The target is a UPF0175 family protein.

Target sequence: MRTIDVPSDVYDSIPVPEDEREDVLRRELAVSLYREGMLSFGTARELADLSRKEFHQLLGDRNVERHYTTEELADDLEYGQR

Starting antibody Fv, numbered sequentially along each chain: VH: QVQLQESGPGLVKPSETLSLTCTVSGFSVSDGYNHWVRQAPGKGLEWLGVITKDGKTYYNTPFTSRLTISVDTSKNQFSLKLSSVTAADTAVYYCARKEGGKSPHWGQGTLVTVSS VL: EIVLTQSPDFQSVTPKEKVTITCRASQSILTLLHWYQQKPDQSPKLLIKHSLILESGIPSRFSGSGSGTDFTLTINSLEAEDAATYYCQQSFSYPPTFGQGTKLEIK

A model of the two together, with the target as the first chain:
């Protein structure tokens, strides 16, 4: 498990209630890194702590195009395609 | 298994203080976010306030001068006091508890009537 | 404070039909929007959290979508037990607020 230190005054300035901050930060980071092509769908989904269906829905609601890599397509074929 | 149970007088006279207690079982009251929500008969839900794990309180704006939420860790309870009540404060009062990011647990609610 | 406006206020619906309830926030709340069902004399029951996540034990005919300001709750094949009042609720900022409610009745 890796962590990122956030200065306390910066964290406390985030405008959402404390009990929502971790989920908001994880999901915004996951969507941002996926949109920029820095993370695969599966890795970004794991960061967001969402199911495949939930993350796909989140990207759609945010108008984020899904990128397929060869690895992601192969994984989909192995688990879900007959 | 987490359970919440509201308790307190069902009838309060105008101008007096409404006082309710929520007893938490299955979990420590100081490990979560402890909320009060009310619902006037035939009306919608209205959030009143919260006391956080750090003991900070946040109150809905109309109630900032009249509302106090507190915790008693020795009894595993949190409480609501609403001063200077009127008939407009007649409602079902719910306590609710949220543990960060997880689904809330609700009490069954208790009706408080403000009447002469 | 963030105002949540639901539509419609009331709807009479035939069983097996699809029902859509909307919630509009007065400012962006990301996906921090939740849906509750409440039957008479009962506590609110969480259906959907964070706009799209179905709560454990809730039938799959319920679904949610949206981000920013526009959110929907969908019941894909209404059953008689779904007659209730539905509320949206935001957790984006203090104070958390609820929509005014949508009452569903069975025709």
């Amino acid at each position: 498990m890796r962590t990122i230190d956030v200065p306390s005054d910066v964290y406390d300035s985030i405008p959402v209630p404390e009990d929502e901050r971790e989920d908001v930060l994880r999901r915004e980071l996951a969507v941002s890194l996926y949109r920029e092509g820095m993370l695969s769908f599966g890795t970004a989904r794991e960061l967001a702590d969402l199911s495949r269906k939930e993350f796909h829905q989140l990207l759609g609601d945010r108008n984020v195009e899904r990128h397929y890599t060869t690895e992601e397509l192969a994984d989909d074929l192995e688990y879900g395609q007959r | 298994q987490v359970q919440l149970q509201e308790s307190g007088p069902g009838l309060v006279k105008p101008s007096e203080t409404l006082s309710l207690t929520c007893t938490v079982s299955g979990f420590s009251v100081s490990d979560g976010y402890n909320h009060w929500v009310r619902q006037a008969p035939g009306k919608g839900l209205e959030w009143l306030g919260v006391i956080t794990k750090d003991g900070k309180t946040y109150y809905n704006t109309p109630f900032t001068s009249r509302l106090t939420i507190s915790v008693d860790t020795s009894k595993n309870q949190f409480s609501l006091k609403l001063s200077s009540v009127t008939a407009a404060d007649t409602a079902v009062y719910y306590c609710a508890r949220k543990e960060g990011g997880k689904s809330p647990h609700w009490g069954q609610g208790t009706l408080v009537t403000v009447s002469s | 404070e963030i105002v949540l406006t639901q539509s419609p206020d009331f709807q009479s619906v035939t069983p097996k039909e699809k029902v859509t309830i909307t919630c509009r926030a007065s400012q962006s709340i990301l996906t921090l929007l939740h849906w509750y069902q409440q039957k008479p004399d009962q506590s609110p029951k969480l259906l959907i959290k964070h706009s799209l996540i179905l709560e454990s034990g809730i039938p799959s005919r319920f679904s949610g979508s949206g981000s920013g300001t526009d959110f929907t709750l969908t019941i894909n094949s209404l059953e008689a037990e779904d007659a209730a009042t539905y509320y949206c609720q935001q957790s984006f900022s203090y104070p958390p607020t609820f929509g005014q409610g949508t009452k569903l009745e069975i025709k």

All structures and binding changes here come from a computational model, and none is measured.

The first design combines heavy-chain G100Y with light-chain T31V/H50S/L52F. Light-chain His50 hydrogen-bonds to target Glu20 and Arg27, and light-chain Leu52 rests against target Glu54, Gln57 and Leu58. The glycine and threonine only graze the target. The predicted effect on binding is strongly negative, so the start remains the incumbent. No reliable pose emerges, perhaps because serine is too short to replace the histidine's bonds.

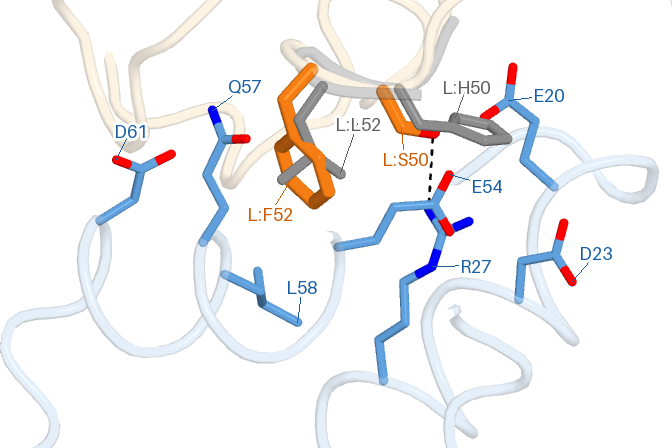
Light-chain H50S/L52F near target Glu20, Arg27 and Leu58, with old side chains gray, new ones orange and target residues blue. Here and below, any dashes link polar atoms that lie close in one sampled model; the text counts only contacts that most of the models share.

Light-chain L32Y/F92W/S93I/Y94V changes the CDR-L1 leucine covering target Val16, Glu20 and Val24, plus the CDR-L3 residues along target Pro15, Val16 and Pro17. Modelled with the target, this design seems a much weaker binder than the incumbent. Its placement is uncertain; the larger rings may crowd target Val16.

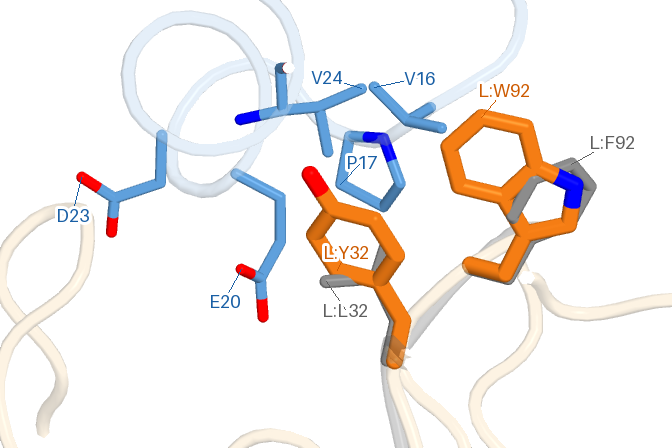
Light-chain L32Y/F92W, laid onto the earlier pose, near target Val16 and Val24.

Heavy-chain G100K comes with light-chain L52F/F92Y. The glycine grazes target Asp19, the leucine meets the target helix around Gln57, and the phenylalanine contacts target Val16. Once these are introduced, predicted binding is about the same, and the incumbent stays. Both new rings keep the old contacts. The lysine forms a salt bridge with target Glu22, but heavy-chain Lys98 loses its bridge to target Glu20, so gain and loss may cancel.

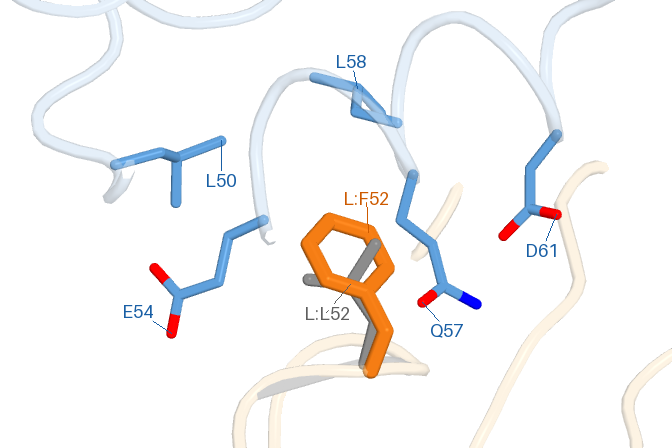
Light-chain L52F beside target Glu54, Gln57 and Leu58.

Light-chain T31D replaces a CDR-L1 threonine that brushes target Leu58. With this substitution the modelled complex is tighter, and the design becomes the incumbent. The aspartate forms a salt bridge with target Arg27, and light-chain His50 now also packs against that arginine. Giving a nearly idle position a charge partner probably explains the gain.

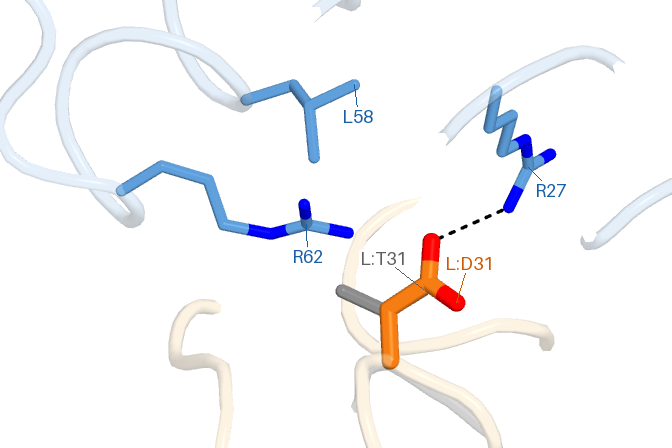
Light-chain T31D with target Arg27, Leu58 and Arg62.

In light-chain L30I/F92Y/P96L, the old leucine skims target Val24 and Glu28, the phenylalanine contacts target Val16, and the proline has no steady partner. Predicted binding goes up, and all three carry forward. The isoleucine also brushes target Arg62, the tyrosine stays on target Val16, and the new leucine finds no lasting contact. Light-chain Asp31 now sits near the like-charged target Glu28. These contacts do not explain the gain.

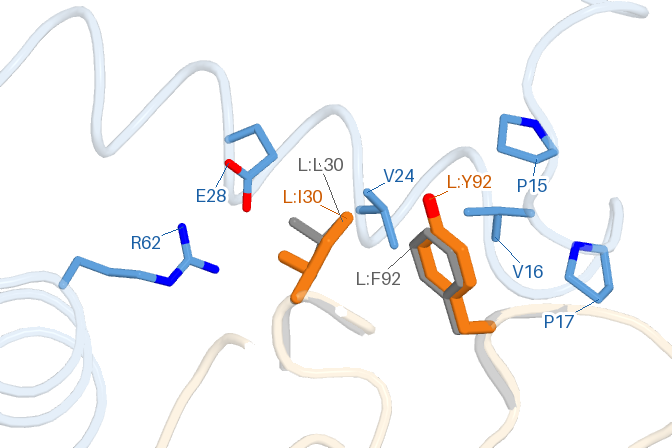
Light-chain L30I/F92Y near target Val16, Val24 and Glu28.

Heavy-chain K98H replaces a lysine paired with target Glu20, while light-chain L32I/S93M/Y94W alters residues along target Pro15 to Pro17, Glu20 and Val24. Computationally, this design binds far less favorably than the incumbent. The histidine hydrogen-bonds to target Asp19, but the salt bridge is gone, and light-chain positions 32 and 91 stop packing against target Glu20. Loosening the hold on that glutamate is the likely cost.

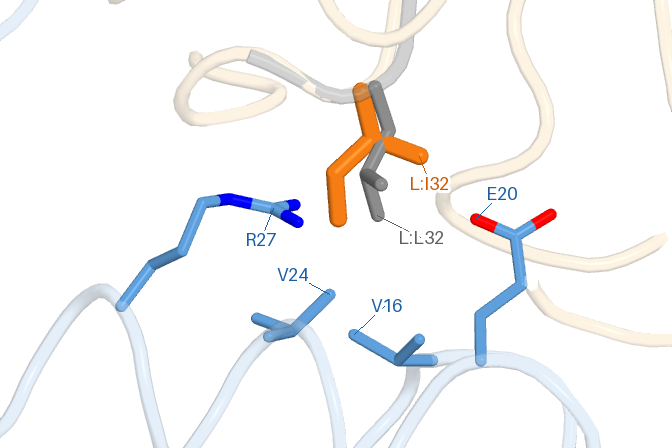
Light-chain L32I with target Val16, Glu20 and Val24.

Light-chain D31L/L32E/H50E/Y94L replaces the aspartate now bridging target Arg27 and Arg62, the leucine and histidine touching target Glu20, and the tyrosine on target Pro17. The computed effect is strongly negative. No dependable pose results, plausibly because the salt bridges disappear while new acids repel target Glu20.

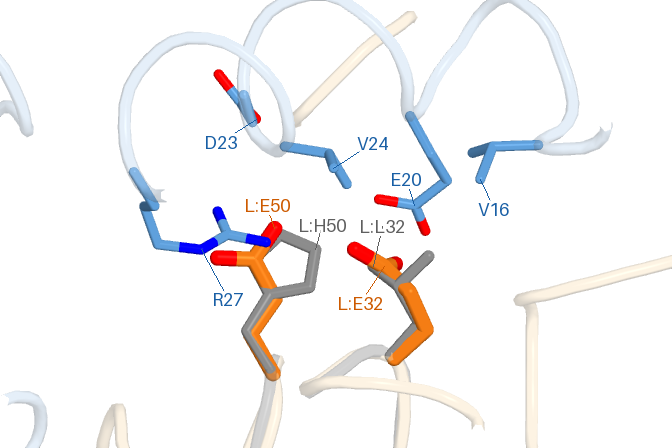
Light-chain L32E/H50E, laid onto the earlier pose, near target Glu20 and Arg27.

Light-chain D31Q/L32N/L52H/S93I changes the same aspartate, the leucines against target Val24 and Leu58, and a serine grazing target Pro15 and Pro17. In the model, this design appears much weaker. It cannot be placed reliably, and lost charge pairing and nonpolar packing may both contribute.

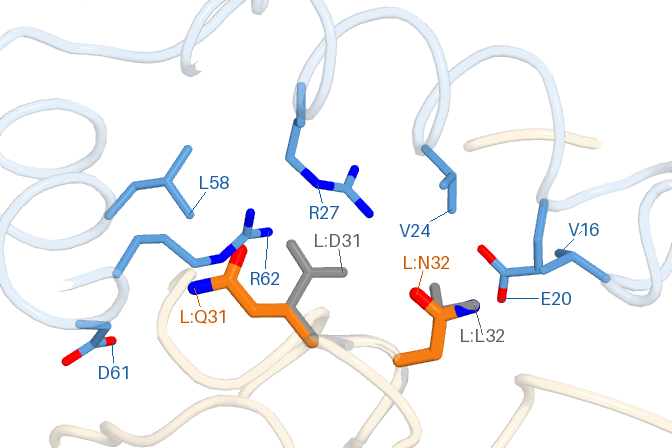
Light-chain D31Q/L32N, laid onto the earlier pose, near target Val24, Arg27 and Arg62.

Light-chain H50R/S93F/Y94N exchanges the histidine bonded to target Glu20 and Arg27, along with the serine and tyrosine beside target Pro17. Once these are introduced, the antibody becomes a far weaker predicted binder. Its pose is unresolved. Arginine could suit the glutamate, but target Arg27 may repel it.

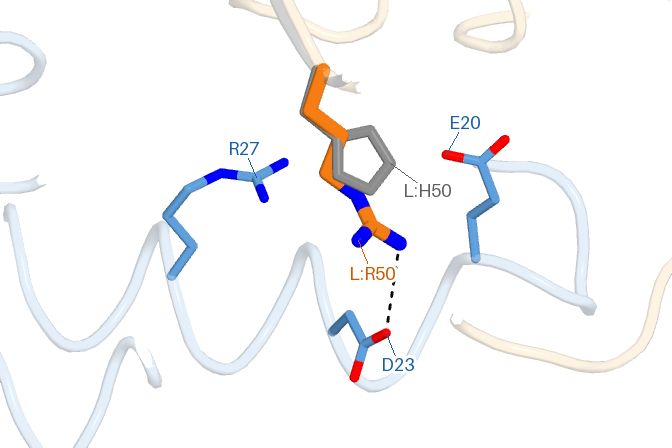
Light-chain H50R with target Glu20, Asp23 and Arg27.

Heavy-chain D54R/K98Q accompanies light-chain L52H. The aspartate lies near the like-charged target Glu18, the lysine pairs with target Glu20, and the leucine touches target Leu58 and its neighbors. The modelled complex is much weaker. No convincing pose appears; any relief of repulsion seems outweighed, possibly by the lost lysine charge.

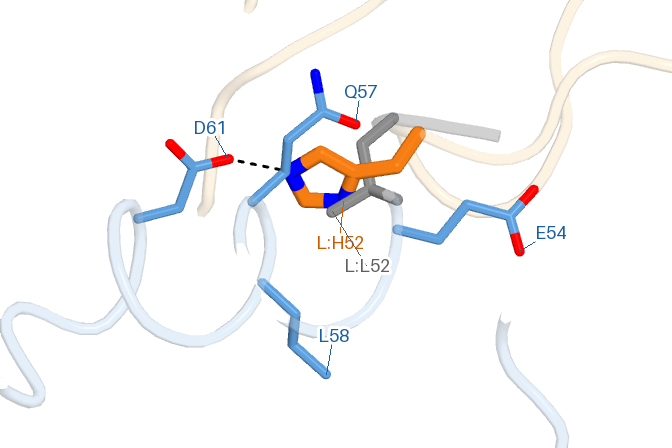
Light-chain L52H beside target Glu54, Gln57 and Leu58.

Heavy-chain Y33N/K98R with light-chain L32N/L52I changes the tyrosine on target Asp19, the lysine at target Glu20, and the leucines against target Val24 and Leu58. Predicted binding goes sharply down. The complex has no trustworthy pose. Since arginine preserves the charge, lost packing or altered shape is the likelier cause.

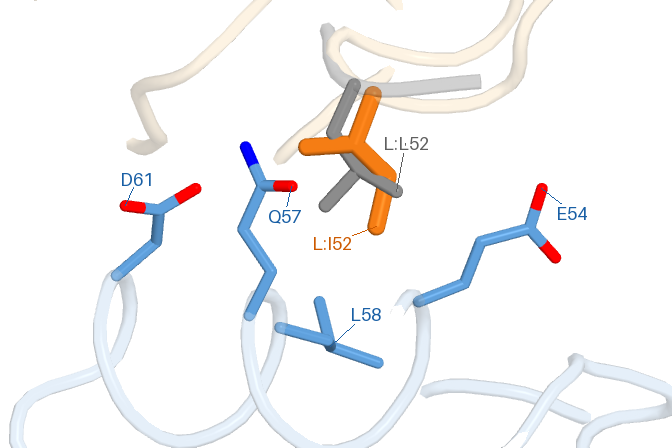
Light-chain L52I beside target Glu54, Gln57 and Leu58.

Heavy-chain G32A/G100K/K102G joins light-chain S91R. Heavy-chain Gly100 grazes target Asp19, the other two heavy-chain positions lack steady contacts, and the serine hydrogen-bonds to target Glu20. Computationally, this design binds more favorably and becomes the incumbent. Light-chain Arg91 forms salt bridges with target Asp19 and Glu20, heavy-chain Lys100 pairs with target Glu22, and heavy-chain Tyr33 regains a hydrogen bond to target Glu18. Positive charge facing this acidic stretch probably helps, though no substitution is isolated and G100K also appears in an earlier neutral design.

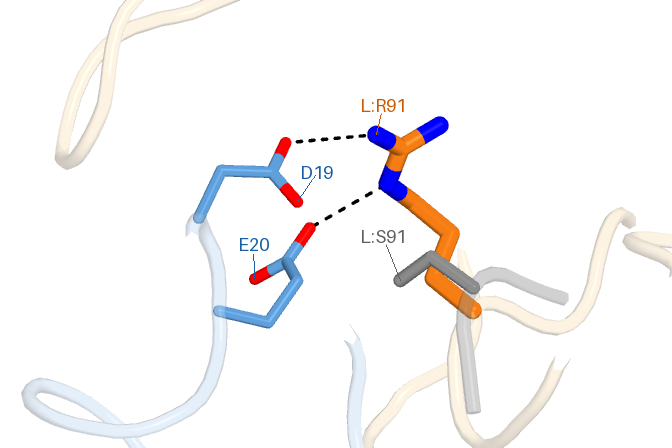
Light-chain S91R with target Asp19 and Glu20.

Heavy-chain Y33I with light-chain D31N/L52I replaces the tyrosine bonded to target Glu18, the aspartate bridging target Arg27 and Arg62, and the leucine by target Leu58. The predicted effect is strongly negative. Both isoleucines retain packing, but the tyrosine's hydrogen bond vanishes and the asparagine only brushes the target. Heavy-chain Lys98 and Lys100 also lose contacts. The missing polar interactions probably account for the drop.

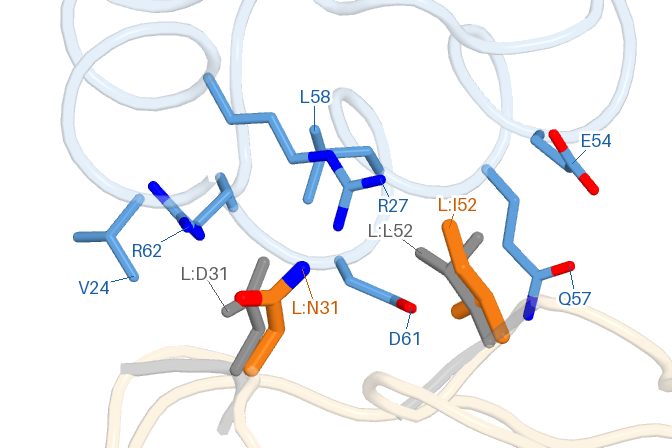
Light-chain D31N/L52I near target Arg27, Leu58 and Arg62.

Light-chain L52Q/R91F/Y94H alters that same leucine, the arginine paired with target Asp19 and Glu20, and the tyrosine on target Pro17. As modelled, this design seems a far weaker binder. No pose is dependable, perhaps because phenylalanine leaves the acids without their arginine partner.

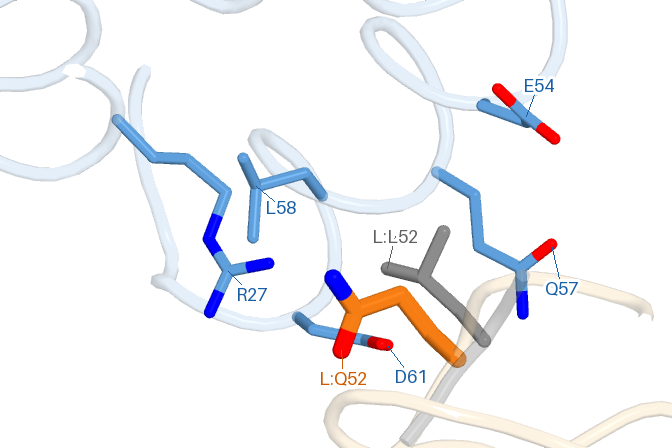
Light-chain L52Q beside target Glu54, Gln57 and Leu58.

Heavy-chain K98N/G101L comes with light-chain L32D/S93G. The lysine bridges target Asp19 and Glu20, the leucine covers target Val16, Glu20 and Val24, and the glycine and serine make glancing contacts. With these substitutions, the antibody is expected to bind far more weakly. Its placement is unclear. Removing a positive charge and adding a negative one beside target Glu20 likely spoils the charge match.

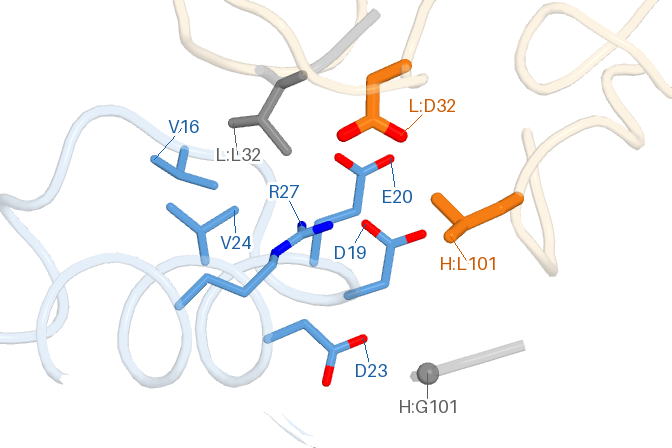
Light-chain L32D and heavy-chain G101L near target Asp19, Glu20 and Val24.

Heavy-chain Y33F with light-chain L52N/I53V changes the tyrosine bonded to target Glu18 and the CDR-L2 pair covering target Leu50, Glu54, Gln57 and Leu58. The computed complex is much weaker. Phenylalanine packs but lacks the hydrogen bond. Asparagine bonds to target Asp61 while leaving target Glu54 and Leu58, and valine no longer reaches target Leu50. The new bond apparently cannot repay these losses.

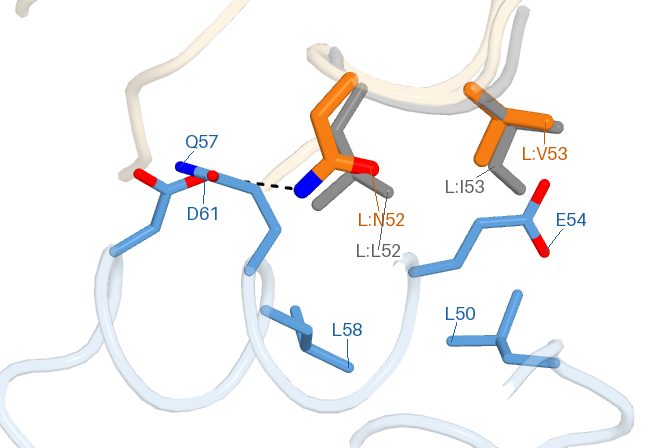
Light-chain L52N/I53V near target Leu50, Leu58 and Asp61.

The best design carries heavy-chain G32A/G100K/K102G and light-chain L30I/T31D/S91R/F92Y/P96L, and is predicted to bind far better than the start.

Final sequence: VH: QVQLQESGPGLVKPSETLSLTCTVSGFSVSDAYNHWVRQAPGKGLEWLGVITKDGKTYYNTPFTSRLTISVDTSKNQFSLKLSSVTAADTAVYYCARKEKGGSPHWGQGTLVTVSS VL: EIVLTQSPDFQSVTPKEKVTITCRASQSIIDLLHWYQQKPDQSPKLLIKHSLILESGIPSRFSGSGSGTDFTLTINSLEAEDAATYYCQQRYSYPLTFGQGTKLEIK

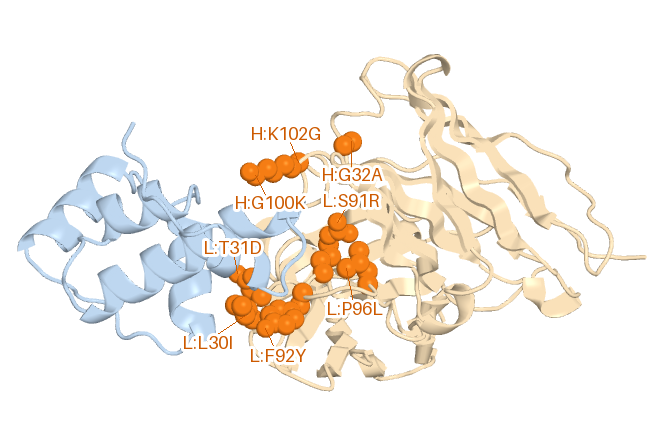
The final complex, with the target pale blue, the binder pale orange and side chains that differ from the start as orange spheres.

The predictions favor positive side chains facing target Asp19, Glu20 and Glu22, supplied by heavy-chain Lys98 and Lys100 and light-chain Arg91. Target Arg27 and Arg62 suit an acid at light-chain position 31, the only gain isolated by a single substitution. Heavy-chain Tyr33 and light-chain His50 add hydrogen bonds. Around these, the favored designs keep nonpolar packing from light-chain Leu32, Leu52 and Ile53, with aromatic rings at light-chain positions 92 and 94 over target Pro15 to Pro17.

The predictions disfavor acids near target Glu20, removal of the salt bridges or hydrogen-bonding rings, and polar replacements for the packing leucines. Those cautions rest on combined substitutions, so the cost at any one position remains an inference.